The target was an IPExxxVDY family protein from Bacteroidota.

Target sequence: MPRTAHVLKEKTPGELHLIAIASHEADYRISWLVNSSLKIQLRKVSDHLVSVDAGAEEKSGFPCFHYSDQDALLEYYLVGNHSVKGYLLPKFKNIDYFLHIVGETHADFLKNIVSRLKTAPGIITAFEVVLTEPRLIQLFQFM

Starting minibinder sequence: MKKERLIKEIVKIFLKFVRENGDDASDGDDFPDVLSSLGKNLSIDDIGYEVFDTLDSLEVDLSDKQISQLFDLVEERVKEYLSQ

The two are predicted to dock like this:
């Protein structure tokens, strides 16, 4: 059956396509709004932990929501860009959340997702971001 | 102590809102303890997440505006509690 562990990036792809989302709303509100806009059922899971440099007692935790679409064979991850210790992607300081969708998609899939999110009340903006650096792509391996 | 009271009040806000605004819950009392049992060990920081999870598990038929209104009521009660 689908190898969801396979999508955990044992091999980093050459490009990672994310949807950046800016909003003033708390993460649980944005998660609900994304669910309504996309007709999915994200739920809170353990924070996405990124290793903090040697001076920290714990990893930085970023809020994370997950939904597995068994019919479409897609995995949705919504992760916050902010923690008390910094940013998941510091280049995007004005972005509050990233939506990562794993699985086989058609060419217009992410464009359609962005279009639906941009019409949701409470989302300031949404747009596609492409990461090409392997180090950054690895930050989006959700376990 | 104070946290247990806050949680009970949040449960009351939640159940009242769902009963008054949910189409499939016109009698609204089938799960009087559901959120209460989920919330007994909540940290205050997690109350929003637990409300989210409870709404999702109950599959209530509320609009996005109604969901936002419920979060507003819950957050306002938490703010009042923290300011006491």
């Amino acid at each position: 059956m689908p190898r969801t562990a396979h999508v955990l990036k044992e091999k980093t792809p050459g490009e990672l396509h994310l949807i950046a989302i800016a909003s003033h709303e708390a993460d649980y509100r944005i998660s609900w709004l994304v669910n309504s806009s996309l007709k999915i059922q994200l739920r809170k899971v353990s924070d996405h932990l990124v290793s903090v440099d040697a001076g920290a007692e714990e990893k930085s935790g970023f809020p994370c929501f997950h939904y597995s679409d068994q019919d479409a064979l897609l995995e949705y991850y919504l992760v916050g860009n902010h923690s008390v210790k910094g940013y998941l992607l510091p280049k995007f300081k004005n972005i509050d959340y990233f939506l990562h969708i794993v699985g086989e998609t058609h060419a217009d899939f992410l464009k359609n997702i962005v279009s639906r999110l941009k019409t949701a009340p409470g989302i300031i903006t949404a747009f596609e971001v492409v990461l090409t650096e392997p180090r950054l792509i690895q930050l989006f391996q959700f376990m | 102590m104070k946290k247990e009271r806050l949680i009970k009040e949040i449960v009351k806000i939640f159940l009242k809102f769902v009963r008054e605004n949910g189409d499939d819950a016109s009698d609204g009392d089938d799960f009087p303890d559901v959120l209460s049992s989920l919330g007994k060990n909540l940290s205050i920081d997690d109350i929003g997440y637990e409300v989210f999870d409870t709404l999702d598990s109950l599959e209530v038929d509320l609009s996005d505006k109604q969901i936002s209104q419920l979060f507003d009521l819950v957050e306002e009660r938490v703010k009042e509690y923290l300011s006491q």

All structures and effects on binding described here were predicted by computer, and none was measured.

The first step was D64Y, in helix 4 of the binder, where the aspartate hydrogen-bonded to the target's S36. The variant ranked worse than the starting design and had no reliable docked position. A bulky ring may fit poorly where a short polar side chain met the serine.

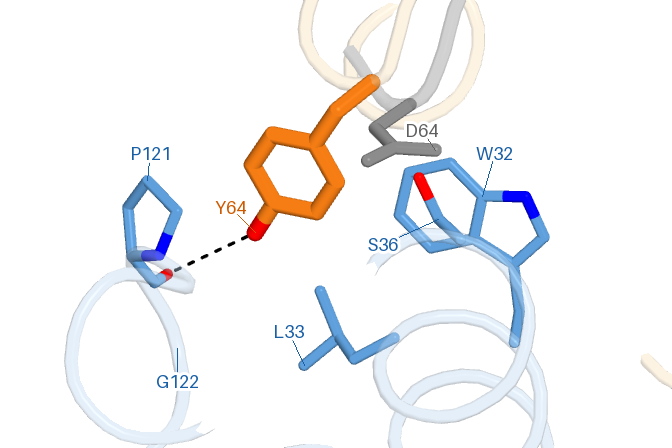
D64Y near target W32, L33 and S36, with the old side chain in gray, the new one in orange and target residues in blue. Each close-up shows one of several predicted models, with close polar atoms joined by dashes; some don't hold up in repeat predictions, and the text doesn't count them.

Next came F52L in binder helix 3, at a phenylalanine that lay against target Y28, S31, W32 and L42. Computed binding went up, making this the running best. The leucine kept Y28 and W32, and the binder shifted: its I44 reached target Y28 and its D45 hydrogen-bonded to the backbone of target D27, while its Y49 left D27 and its L55 left W32. The smaller hydrophobic side chain probably let the helix settle differently against the target's aromatic rings.

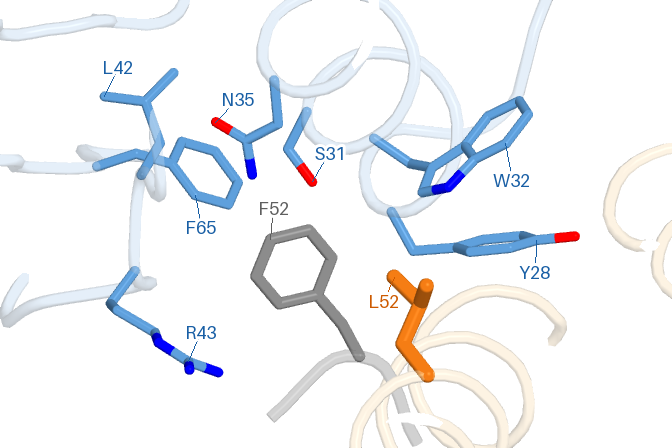
F52L with target Y28, S31, W32 and L42.

The third step combined D64Y, F71H and D72P in helix 4. On the target, the aspartate at 64 touched W32 and hydrogen-bonded to S36, the phenylalanine covered Y28, R29 and W32, and the aspartate at 72 formed a salt bridge with R29. The variant came out far behind in the prediction, with no dependable pose. D64Y had already ranked worse alone, and a helix-distorting proline and a more polar ring could have added to the loss.

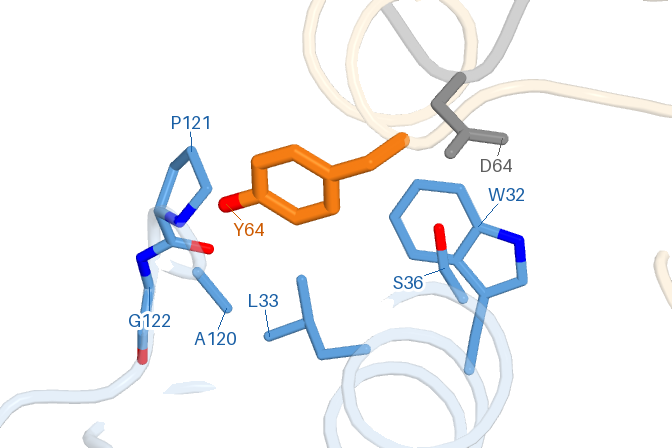
D64Y, overlaid on the earlier design's pose, near target W32, L33 and S36.

I44L altered a helix 3 isoleucine that rested on target Y28. This edit was expected to hurt and was dropped. The leucine touched both A26 and Y28 on the target, and binder D53 gained a salt bridge to target R43, so the contacts do not explain the decline.

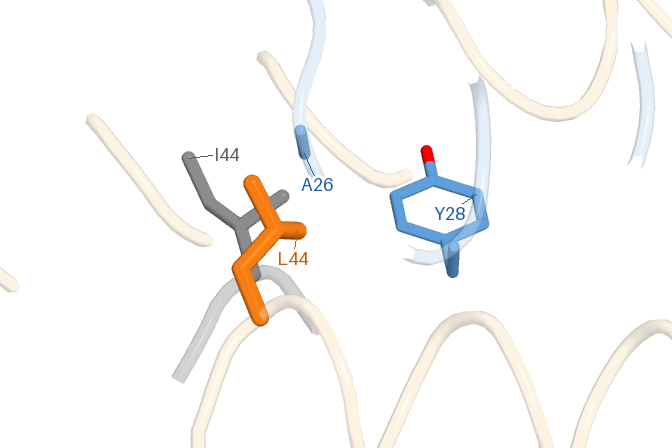
I44L beside target A26 and Y28.

D56M and S68L were made together. The helix 3 aspartate formed a salt bridge with target R43, and the helix 4 serine hydrogen-bonded to target R29 and touched W32. The pair ranked better and was carried forward. The methionine lay along the target's Q41, L42 and R43, and the leucine against its R29. Binder Y49 recovered its hydrogen bond to target D27 and binder L52 reached target F65, while binder I44 and D45 lost their earlier packing. Nonpolar contact with the carbon stems of the arginines may have outweighed the lost polar bonds, though neither edit was tested alone.

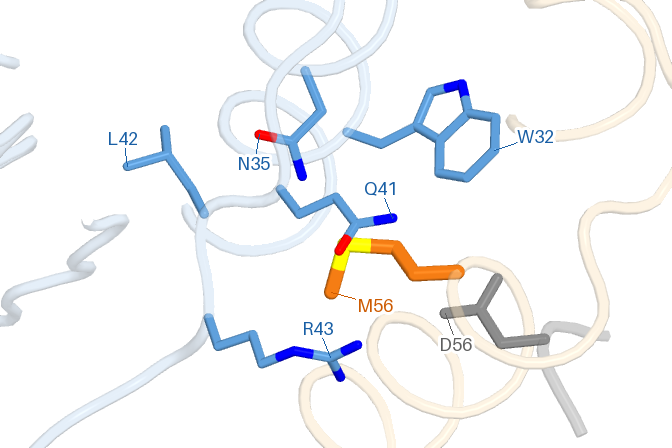
D56M with target Q41, L42 and R43.

The following step made E50A, D53N and K65E. Neither binder E50 in helix 3 nor binder K65 in helix 4 had a lasting contact with the target, while D53 in helix 3 was salt-bridged to target R43. The variant came out ahead in the prediction and became the running best. The asparagine packed against target R43 and K44 and hydrogen-bonded to the K44 backbone. Binder M56 gave up target L42 but gained W32 and a backbone hydrogen bond with R43. A closer fit to this target loop is a plausible cause, but the other two edits, though still out of contact, may have contributed.

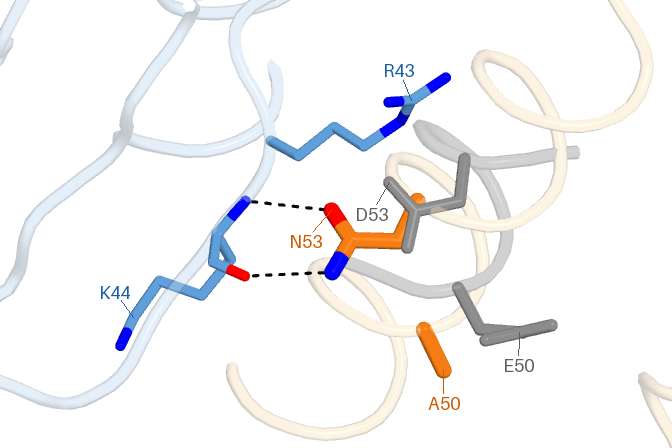
D53N and E50A, with target R43 and K44.

L52A and I67V shortened a side chain in each of helices 3 and 4. The leucine sat against target Y28, W32 and F65, and the isoleucine against W32. Computed binding fell sharply. The valine still packed against W32, but the alanine only grazed it, and binder D64 lost contact with target L33. The likeliest cause was a gap left among the target's aromatic rings at binder position 52, although the edits were not separated.

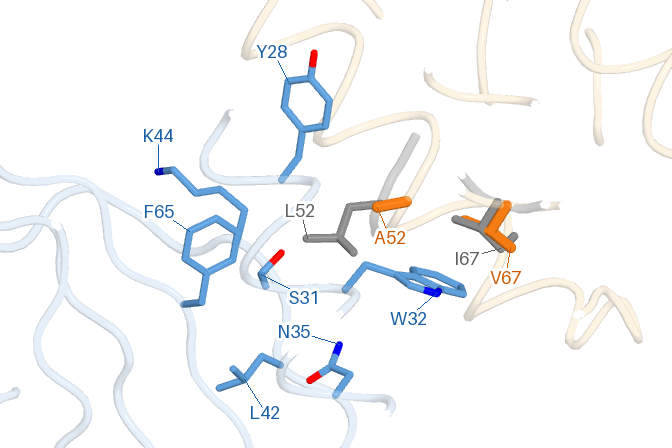
L52A and I67V with target Y28, W32 and F65.

D64Q lengthened the helix 4 aspartate, which by then hydrogen-bonded to target W32 and S36 and touched L33. The variant ranked about level with the running best and was not kept. The glutamine only brushed target W32, L33 and P121, and binder L68 lost target L33. The aspartate's hydrogen bonds therefore appeared dispensable, at least with another polar residue in its place.

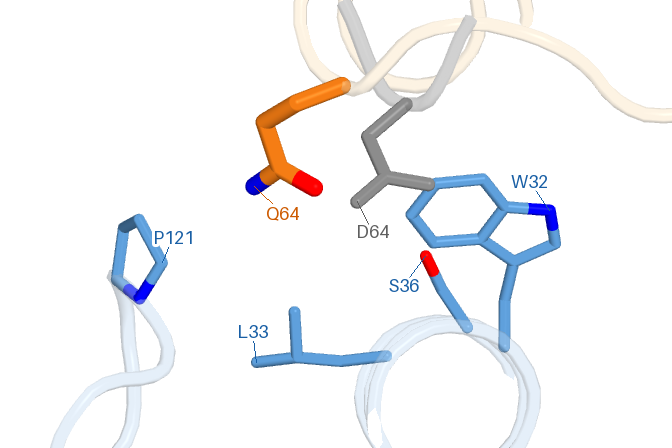
D64Q among target W32, L33, S36 and P121.

D64A trimmed the same aspartate, with its bonds to target W32 and S36 and its contact with L33, to a methyl group. This variant came out behind in the prediction. The alanine made only faint contact with W32 and S36. Together with the tyrosine and glutamine results, this suggested a preference for a polar side chain of moderate size.

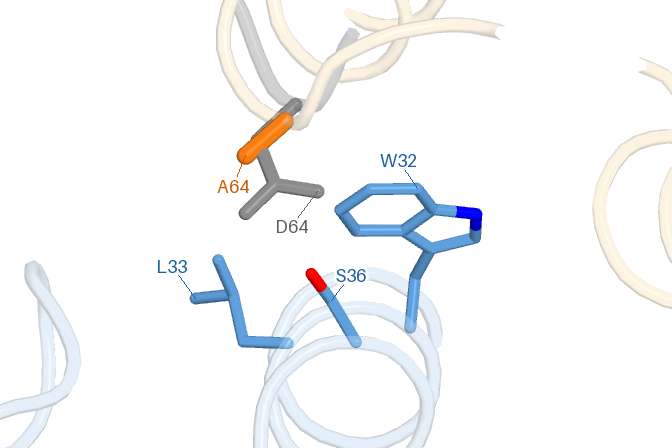
D64A near target W32, L33 and S36.

M56T replaced the helix 3 methionine that touched target W32, Q41 and R43 and made a backbone hydrogen bond with R43. Computed binding was essentially unchanged, and the methionine stayed. The threonine kept Q41 and R43 without W32 or the hydrogen bond, and binder L52 picked up target S31. A shorter uncharged side chain seemed sufficient against this loop.

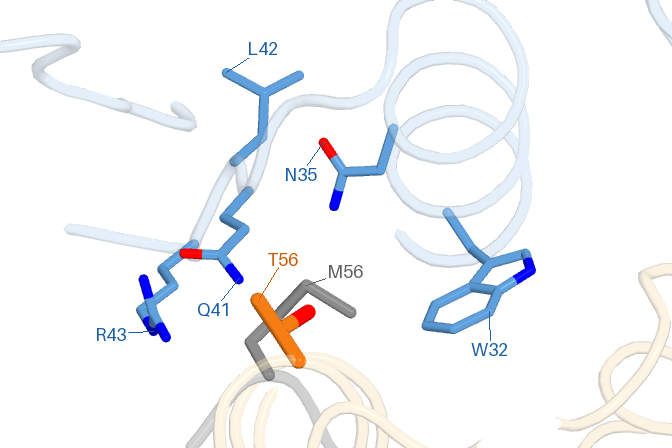
M56T with target W32, Q41 and R43.

N53G was then paired with E75Y. The helix 3 asparagine lay against target R43 and K44 and bonded to the K44 backbone, while the helix 4 glutamate hydrogen-bonded to target Y28 and formed a salt bridge with R29. The pair ranked far worse, and the model could not place the binder with confidence. Glycine removes a side chain and tends to loosen a helix, and tyrosine lacks the charge to pair with arginine, so either could have been responsible.

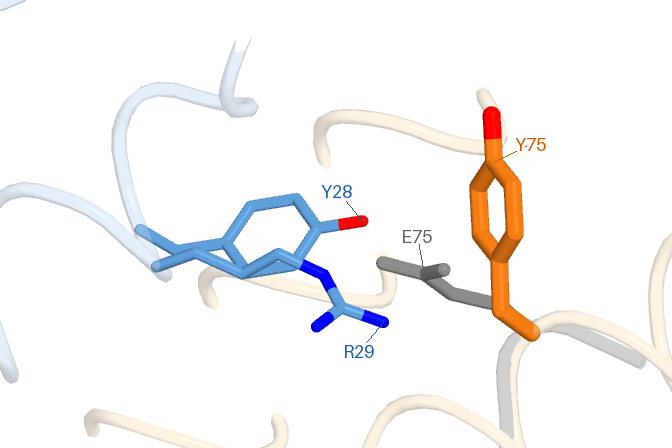
E75Y, superposed on the earlier design's pose, beside target Y28 and R29.

Y49E, D64T and I67L spanned helices 3 and 4. On the target, the tyrosine hydrogen-bonded to D27 and packed against D27, Y28, K44 and F65. The aspartate bonded to W32 and S36, and the isoleucine leaned on W32. The combination was expected to hurt badly, and no trustworthy complex emerged. Swapping a broad ring for a negative charge near target D27 looked the most damaging, but its share could not be isolated.

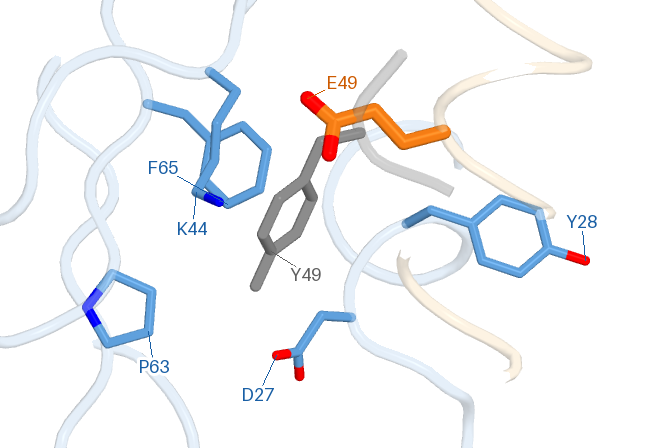
Y49E with target D27, Y28, K44 and F65.

I44Y changed the helix 3 isoleucine, now only in marginal contact with target Y28. Computed binding went down. The tyrosine did pack against Y28, so, as with leucine at this position, added contact brought no predicted benefit, and the contacts leave the loss unexplained.

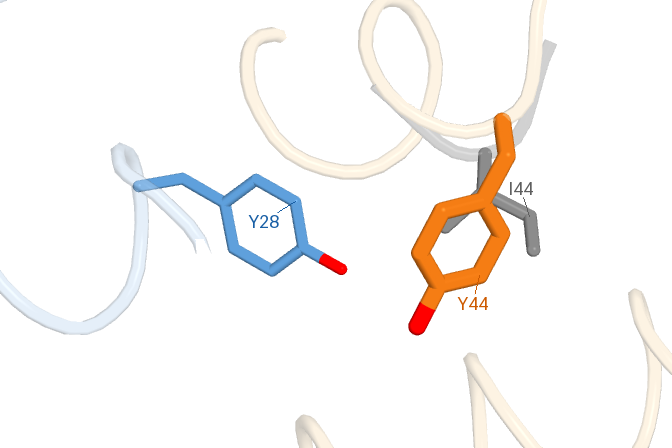
I44Y beside target Y28.

Another step joined N53T, L55S and E59A. In helix 3, the asparagine engaged target R43 and K44 and the leucine lay on target W32, while the glutamate, in the following loop, just reached target Q41. The variant fell far behind in the prediction and its placement was uncertain. Serine would offer the tryptophan little nonpolar cover, and threonine might miss the K44 backbone, but these effects were not tested separately.

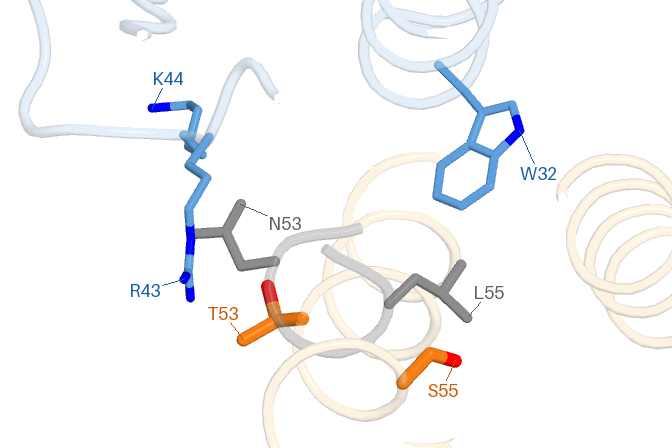
N53T and L55S with target W32, R43 and K44.

Y49N, N53P and L55M all fell in helix 3. The tyrosine contacted target D27, Y28, K44 and F65, the asparagine R43 and K44, and the leucine W32. This set ranked much worse, without a credible binding arrangement. Loss of the ring and a proline within the helix were both likely liabilities, and the result says little about the milder methionine edit.

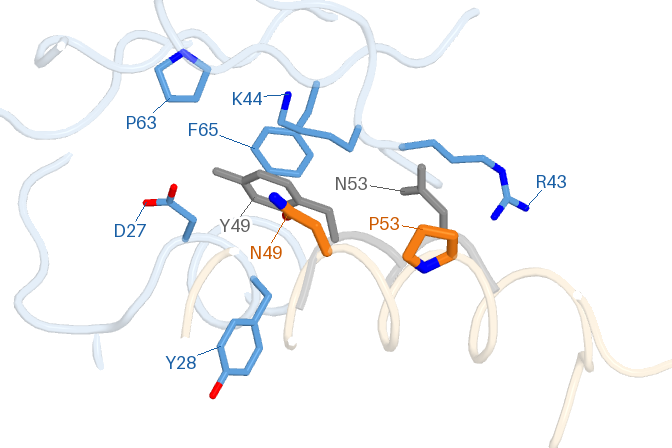
Y49N and N53P with target D27, Y28, R43, K44 and F65.

L68I, F71A and D72N changed helix 4 residues that all met target R29. The leucine also touched target L33, the phenylalanine also touched target Y28, and the aspartate supplied a salt bridge. Computed binding dropped steeply, and the pose could no longer be trusted. Removing a ring and a negative charge together probably stripped R29 of both packing and charge pairing, though no single edit can be blamed.

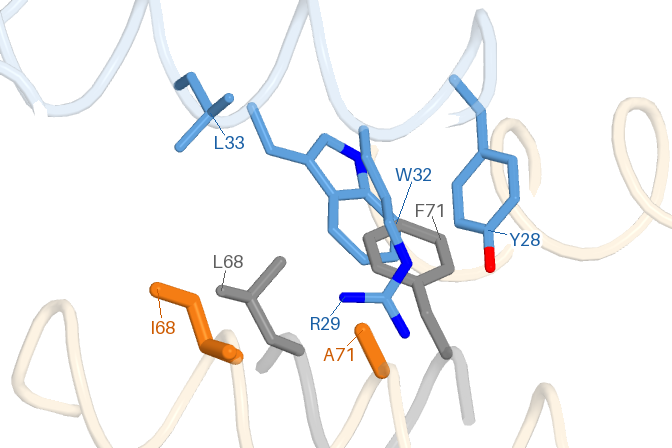
F71A and L68I with target Y28, R29, W32 and L33.

L62M altered a binder loop leucine that only skimmed target W32. It made no real difference to the ranking and was not adopted. The methionine's contact with W32 was just as light, consistent with a position at the edge of the interface.

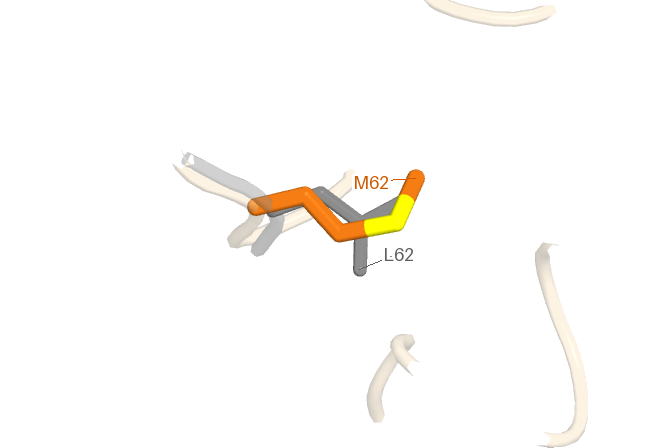
L62M, with no target residue near enough to be drawn.

The best design overall was the one from the sixth step, carrying E50A, F52L, D53N, D56M, K65E and S68L. It ranked far better than the start, with a confidently predicted interface.

Final sequence: MKKERLIKEIVKIFLKFVRENGDDASDGDDFPDVLSSLGKNLSIDDIGYAVLNTLMSLEVDLSDEQILQLFDLVEERVKEYLSQ

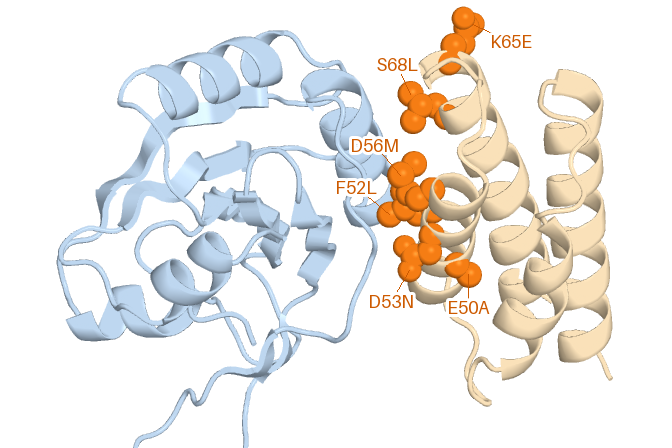
The final complex, with the target in pale blue, the binder in pale orange and side chains that differ from the start as orange spheres.

The predictions favored a binder whose helices 3 and 4 covered the target's Y28, R29 and W32. The best design used aromatic rings at binder positions 49 and 71 against target Y28, with Y49 also hydrogen-bonding to target D27. Its L52, L55, M56 and I67 surrounded target W32. Leucine over phenylalanine at 52 was the only gain traced to a single edit. Target R29 was met by nonpolar packing from binder L68 and F71 and by negative charges at 72 and 75. The target's loop from Q41 to K44 suited uncharged partners, namely asparagine at binder position 53 and methionine or threonine at 56. Position 64 did best with aspartate or glutamine.

The predictions argued against tyrosine or alanine at binder position 64 and against leucine or tyrosine at 44. They also disfavored variants that shrank the side chains at 49, 52, 55 or 71, removed the charges facing target R29, or put proline or glycine into the contacting helices, although that evidence came only from combined edits.